The binder covered a patch of strands, loops and helices on its target, a DUF3800 domain-containing protein from Mycobacteriales. All structures and binding outcomes described here were computed, and none was tested by experiment.

Target sequence: MASKGWVQQGGAAALLGDAYRRAPGGYVAFLDESFELGANRRTFYLMSAVVAHRDQLTPLRNGLLDVVGDRYWHTTESLLTSDGRQQAVEVAEYLGDENGTEVCIVSCRMPLGDDGGDAARRACFGQLAASLCTGTQPLAGEVHLMVLEQRETQHERSFDAKIVKELRAEKVICRQCQLKQVSPRDEKLLWLPDLVSSAVRRSITHQEKDLLEPIEHIVRVLNCP

Starting minibinder, 81 residues: LPDPNAYLTVKEFMPVVALQLQQMLDELIERYNTEGKKDPKVKAEVREKAVILRDDLSIINNPDVKAVLKQAKAFLAEIDS

Predicted starting complex, target first:
């Protein structure tokens, strides 16, 4: 099957192919959250974006799949075993390869104040979306397509869609900026921001740098007070 | 505080966070010294927020934050003395 990539991946081509082709400027951001929460305690929250040009999505996805294979992948589960940890390091090394052009932007709220849930997500997502839409260095251009890991409930998915509507209404992002909410089962490139989020979080909570070191040169952080 | 739109490296980010956490602690100390010594309700509020801040500082394993954690512990010891 000579031309079977997108069709065999099914979900990404069927759900997102038109969005990728139409993305203004050609850049796409893949987003995921991470946080540290205790009972009755506020902690910190971050949202990560991995930015790639649409012409690089197929090579990037194929290389990622070569590293992790066909199984479902999640950084937290991978880190439970030594083999999974080595695989996570290999994903980080692949993402941070010197010949790659990907950029990672992380919006991080540390501290501490209110519930640490919906308010922190709105703040970090909003800051990140504004930064992506603006597209200043180290970004190579404006990003007007955001692909976010969909949450389980309709209420949660509506909450995320409402954030984008409000940001457009406030002119924080342009009207062209779009949000697509999909599962990592359908777009495996969502494993990349999952890795980035985990790498940054663990460097803060565990002083573990084995995931962060390979990507540190392409990661930039926005302080979300 | 840095421009919220300024991109930082991870190494540059942690000193900024430490400064923010220090400012939060300084505000609690100031409120205790100006109001909380005379007003038990303010003292209780400051103590509660300081406990939360100390506990959150303890999950951040970073040298820049350790100095703030030490100060938060000392402050709580003072309030409780």
């Amino acid at each position: 099957m000579a031309s079977k990539g997108w069709v065999q991946q099914g979900g990404a081509a069927a759900l997102l192919g038109d969005a990728y082709r139409r993305a203004p400027g050609g850049y796409v951001a893949f987003l995921d959250e991470s946080f540290e929460l205790g009972a009755n305690r506020r902690t910190f929250y971050l949202m990560s974006a991995v930015v790639a040009h649409r012409d690089q999505l197929t090579p990037l996805r194929n290389g990622l799949l070569d590293v992790v294979g066909d199984r479902y992948w999640h950084t937290t589960e991978s880190l439970l075993t030594s083999d999974g940890r080595q695989q996570a390091v290999e994903v980080a090394e692949y993402l941070g390869d010197e010949n790659g052009t990907e950029v990672c932007i992380v919006s991080c709220r540390m501290p501490l104040g209110d519930d640490g849930g919906d308010a922190a997500r709105r703040a970090c997502f909003g800051q990140l979306a504004a930064s992506l839409c603006t597209g200043t260095q180290p970004l190579a251009g404006e990003v007007h397509l955001m692909v976010l890991e969909q949450r389980e409930t309709q209420h949660e998915r509506s909450f995320d869609a409402k954030i984008v509507k409000e940001l457009r209404a406030e002119k924080v992002i342009c009207r062209q900026c779009q949000l697509k909410q999909v599962s990592p089962r359908d777009e495996k490139l969502l494993w990349l921001p999952d890795l980035v989020s985990s790498a940054v979080r663990r460097s803060i909570t565990h002083q573990e740098k084995d995931l962060l070191e390979p990507i540190e040169h392409i990661v930039r952080v926005l302080n979300c007070p | 505080l840095p421009d919220p739109n300024a991109y930082l490296t991870v190494k540059e980010f942690m000193p900024v966070v430490a400064l923010q956490l220090q400012q939060m602690l300084d505000e609690l100390i100031e409120r205790y010294n100006t109001e909380g010594k005379k007003d038990p309700k303010v003292k209780a509020e400051v103590r509660e927020k300081a406990v939360i801040l100390r506990d959150d500082l303890s999950i951040i394993n970073n040298p820049d934050v350790k100095a703030v954690l030490k100060q938060a512990k000392a402050f709580l010891a003072e309030i409780d003395s």

The binder's opening loop lay along the target strand around V221. Its first helix covered target C108, M110 and P111, and the loop after its second helix met target I204 and Q207.

The first mutant was L8A+D55P. Binder L8 shared a backbone hydrogen bond with target V221, while D55 had no lasting contact. This form was predicted to grip the target less tightly. A8 kept the bond, so the contacts offered no explanation, though proline may have strained the second helix.

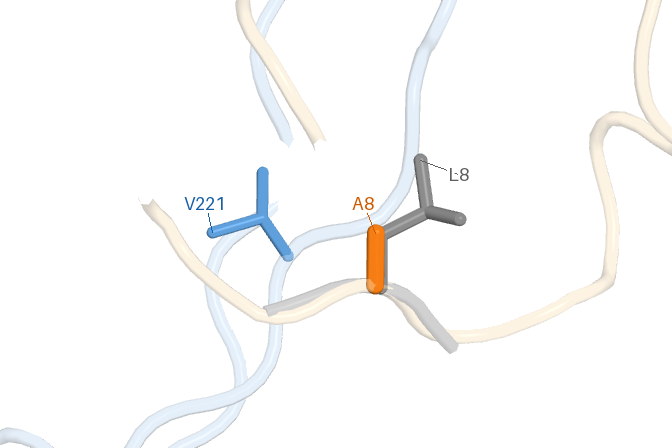
L8A beside target V221, with the old side chain gray, the new one orange and target residues blue. Each close-up shows one of several predicted models, with close polar atoms joined by dashes; only those that persist from model to model count as bonds in the text.

Y7G+L8Y replaced both L8 and its neighbor Y7, which lay against target I105, Q137, P138, R220 and L222 and hydrogen-bonded to S131. In silico, affinity hardly changed. G7 only grazed the target, while Y8 kept the backbone bond. New contacts, including binder V10 against target V200, may have offset the missing ring.

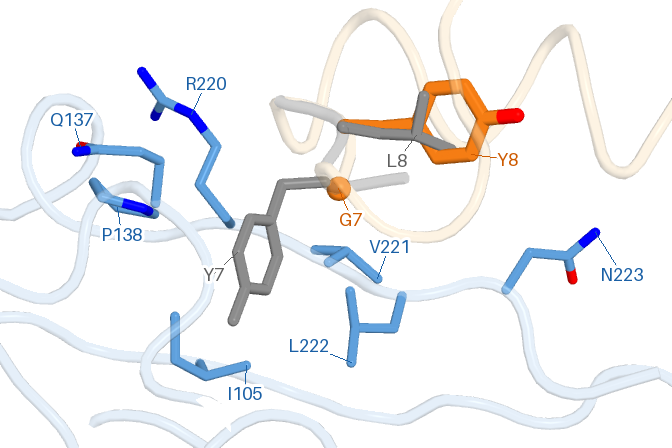
Y7G+L8Y with target I105, P138 and R220 to N223.

In P4W+N61A, the original P4 bonded through its backbone to target Q127, and N61 bonded to target I204 and Q207. The pair probably made no difference to binding. Only the side-chain bond to Q207 disappeared among these, suggesting that both positions worked mainly through their backbones.

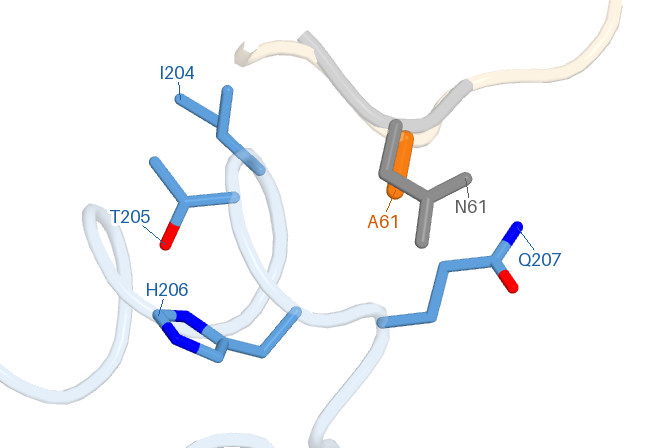
N61A with target I204 to Q207.

Y7R+F13V changed the tyrosine together with F13, which rested on target C108, V221 and N223. So edited, the binder was expected to bind about as strongly. R7 hydrogen-bonded to target S131 and T136, while V13 reached only V221. A gain and a loss may have cancelled.

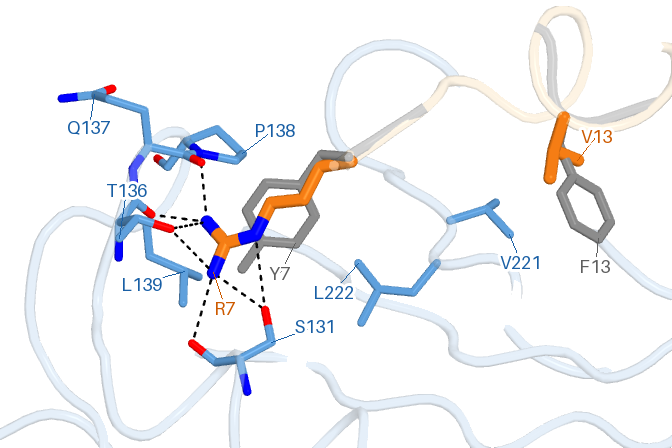
Y7R+F13V with target S131, T136 to L139, V221 and L222.

I52Y altered a second-helix residue with no stable target contact. In the model, it was a neutral change. Y52 met target R41, but binder N61 lost its backbone bond to target I204, perhaps an even trade.

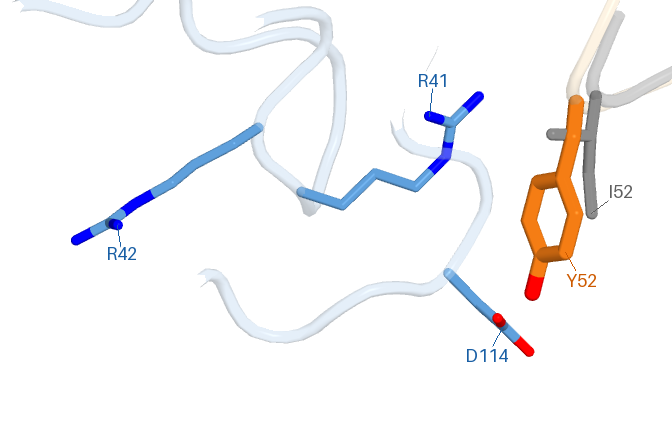
I52Y with target R41, R42 and D114.

Y7W+F13Y enlarged the two binder aromatics lying along target R220 to N223. Given these, the binder likely bound no differently. Y13 added hydrogen bonds to target C108 and N223, while W7 packed broadly but lost the bond to target S131, possibly balancing the gain.

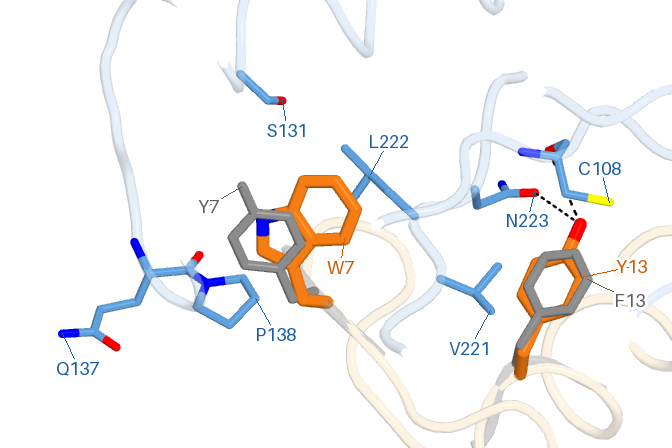
Y7W+F13Y with target C108, S131, P138 and V221 to N223.

Y7K alone replaced the ring lying between target P138 and L222. This form was predicted to grip more tightly. K7 kept contact with target I105, P138, R220 and S131, and bonded to both side chain and backbone of T136. Its long stem and amino tip plausibly suited this partly greasy, partly polar site. It became the best design so far and the basis of the next mutants.

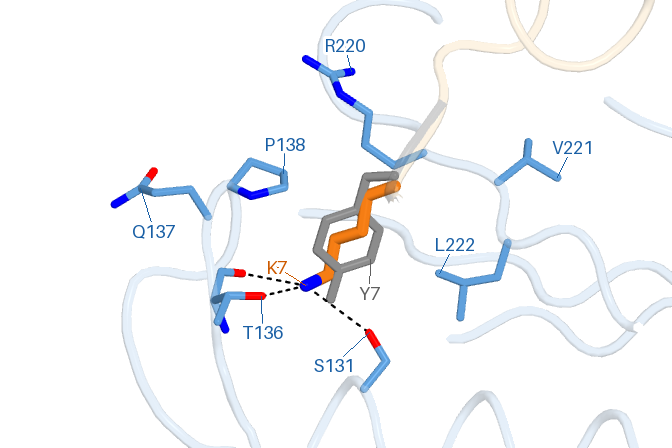
Y7K with target S131, T136 to P138 and R220 to L222.

E48R+I59V changed the second helix, where E48 had no regular partner and I59 touched target E36 and G38. In silico, affinity rose. R48 formed a salt bridge with target D114, V59 settled against target E36, T43 and F44, and binder I52 and D56 engaged target G113. Charge pairing, a better fit or both may have helped, and both replacements were carried forward.

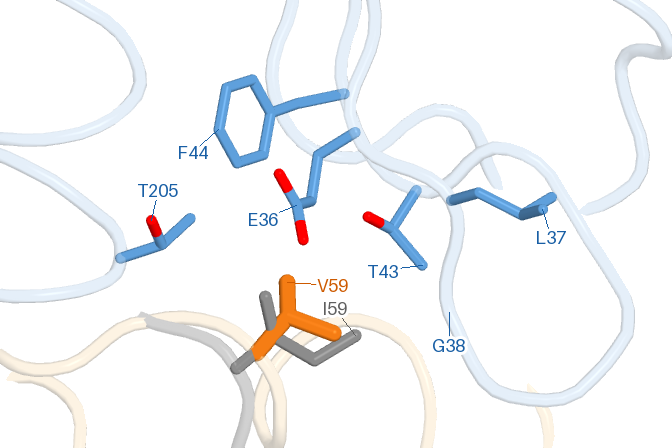
I59V with target E36 to G38, T43, F44 and T205.

L8A+M14Y combined shortening L8, beside target V221, with enlarging M14, which rested on target I204. The pair probably impaired binding severely. A8 kept its backbone bond and Y14 gained bonds to the target backbone at S203 and I204, so the contacts did not explain the drop.

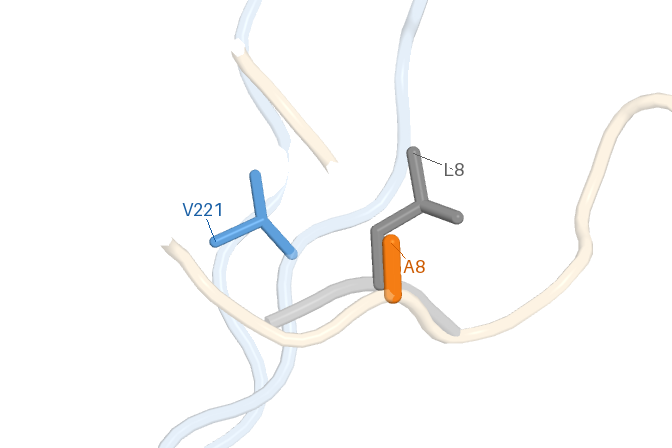
L8A, from L8A+M14Y, beside target V221.

In K7F+L53F, the outgoing lysine bonded to target S131 and T136, and L53 just brushed target P111. The edited binder was expected to bind about as strongly as the best design so far. F53 made no lasting contact, while F7 spread onto target Q137 and L222, perhaps making up in packing for the lost hydrogen bonds.

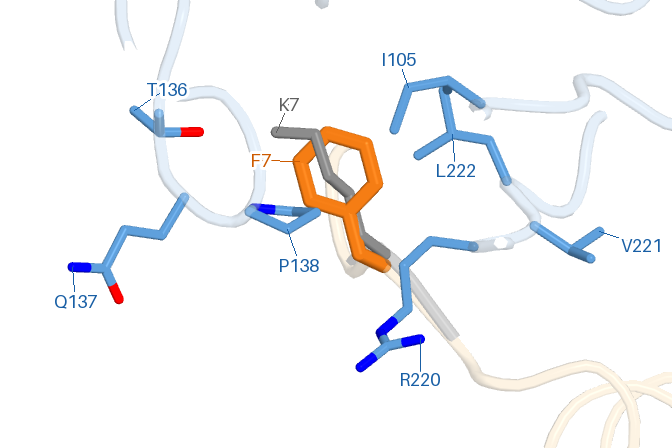
K7F with target I105, T136 to P138 and R220 to L222.

L8I+I60Q replaced L8, paired with target V221, and I60, which lay on target M110 and I204. It was a predicted setback. I8 kept the pairing, but Q60 exchanged target I204 for T205, and binder D56 lost hold of target P111 and G113. A polar amide may have suited this hydrophobic spot poorly, though neither replacement was tested alone.

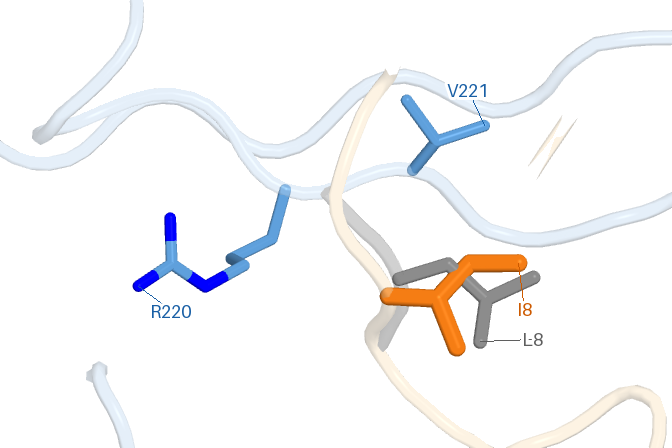
L8I with target R220 and V221.

K7D+D56W changed the lysine at target T136 along with D56, which formed a salt bridge with target R41 and touched T43, P111 and G113. With these, the binder likely bound far worse. D7 paired with target R220 but lost the lysine's other partners, and W56 offered only packing. Losing polar contacts at either site could have been responsible.

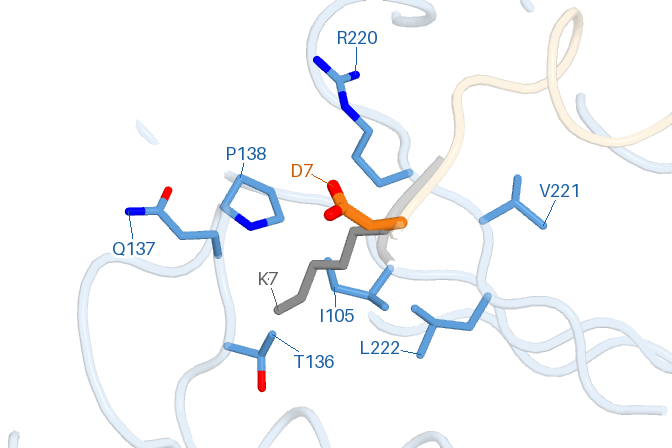
K7D with target I105, T136 to P138 and R220 to L222.

V17I+L21S altered the first helix, where V17 touched target M110 and L21 touched target P111. This form was predicted to hold the target more tightly. I17 stayed on M110 and S21 scarcely reached P111, which binder L53 now contacted. The larger isoleucine may have fitted better, or serine may have let the second helix settle. Both replacements were kept.

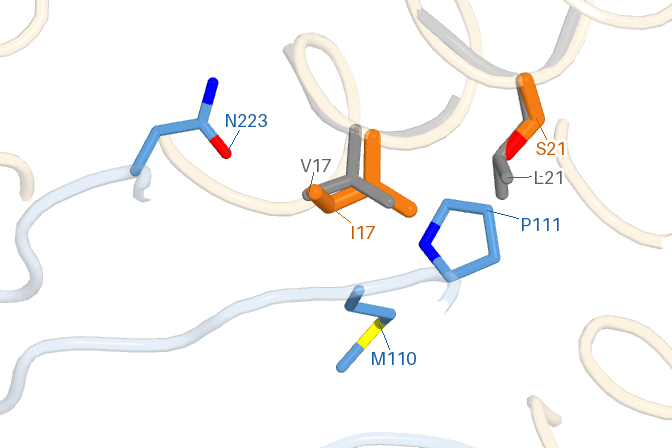
V17I+L21S with target M110, P111 and N223.

L8D put an acid in place of the leucine paired with target V221. In silico, it lowered affinity. The backbone bond vanished and D8 lay near target E216, so repulsion may have displaced the loop. Binder P4 and K7 also lost hydrogen bonds.

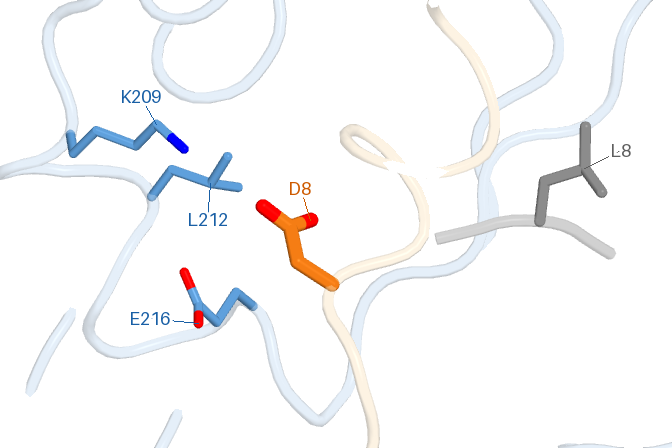
L8D with target K209, L212 and E216, the old binder laid onto the new pose.

N61L replaced the asparagine that contacted target I204, T205 and Q207. It probably made no difference to binding. L61 kept the backbone bond to target I204 and lay against T205 to Q207, again suggesting a tolerant position.

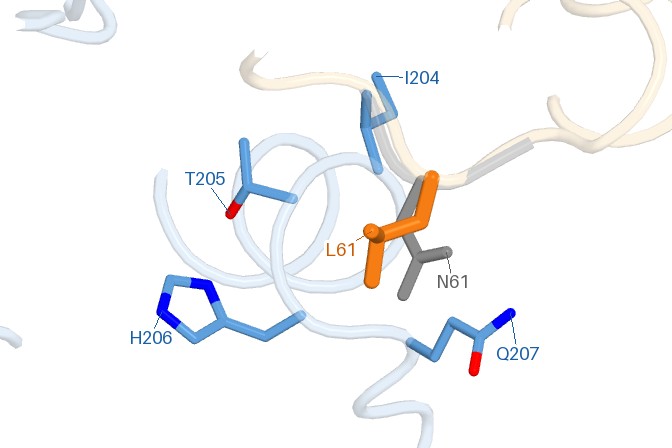
N61L with target I204 to Q207.

The best design overall carried Y7K+V17I+L21S+E48R+I59V. Its interface was modelled with confidence, and its predicted binding was far better than that of the start.

Final sequence: LPDPNAKLTVKEFMPVIALQSQQMLDELIERYNTEGKKDPKVKAEVRRKAVILRDDLSVINNPDVKAVLKQAKAFLAEIDS

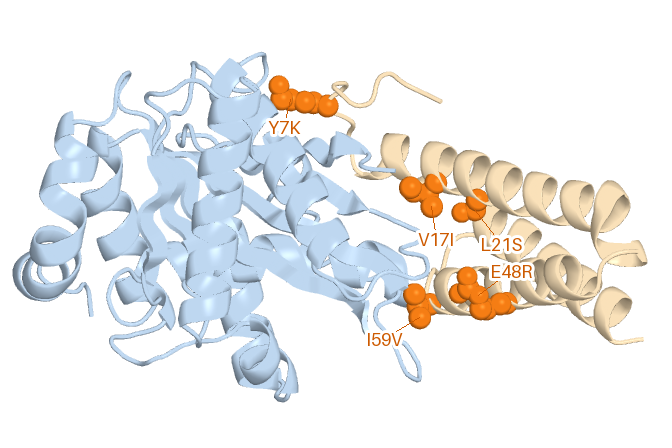
The final complex, with the target pale blue, the binder pale orange and the side chains that differ from the start as orange spheres.

Taken together, the predictions favored a binder whose opening loop paired, backbone to backbone, with target V221 through L8. At binder position 7 they preferred lysine, reaching target S131 and T136, to tyrosine, although phenylalanine held level in a double mutant. Hydrophobic side chains at binder positions 13, 14, 17 and 60 covered target C108, M110 and I204, with I17 favored in company with a small S21. On the second helix, the favored design combined R48 and D56, facing the opposite charges of target D114 and R41, with a compact V59. Binder positions 4 and 61 tolerated quite different side chains.

The clearest thing to avoid was an acid at binder position 8. Proline at 55, tyrosine at 14, glutamine at 60, aspartate at 7, tryptophan at 56, and alanine or isoleucine at 8 all appeared in mutants predicted to bind worse, but only in pairs, so their separate costs remained unknown.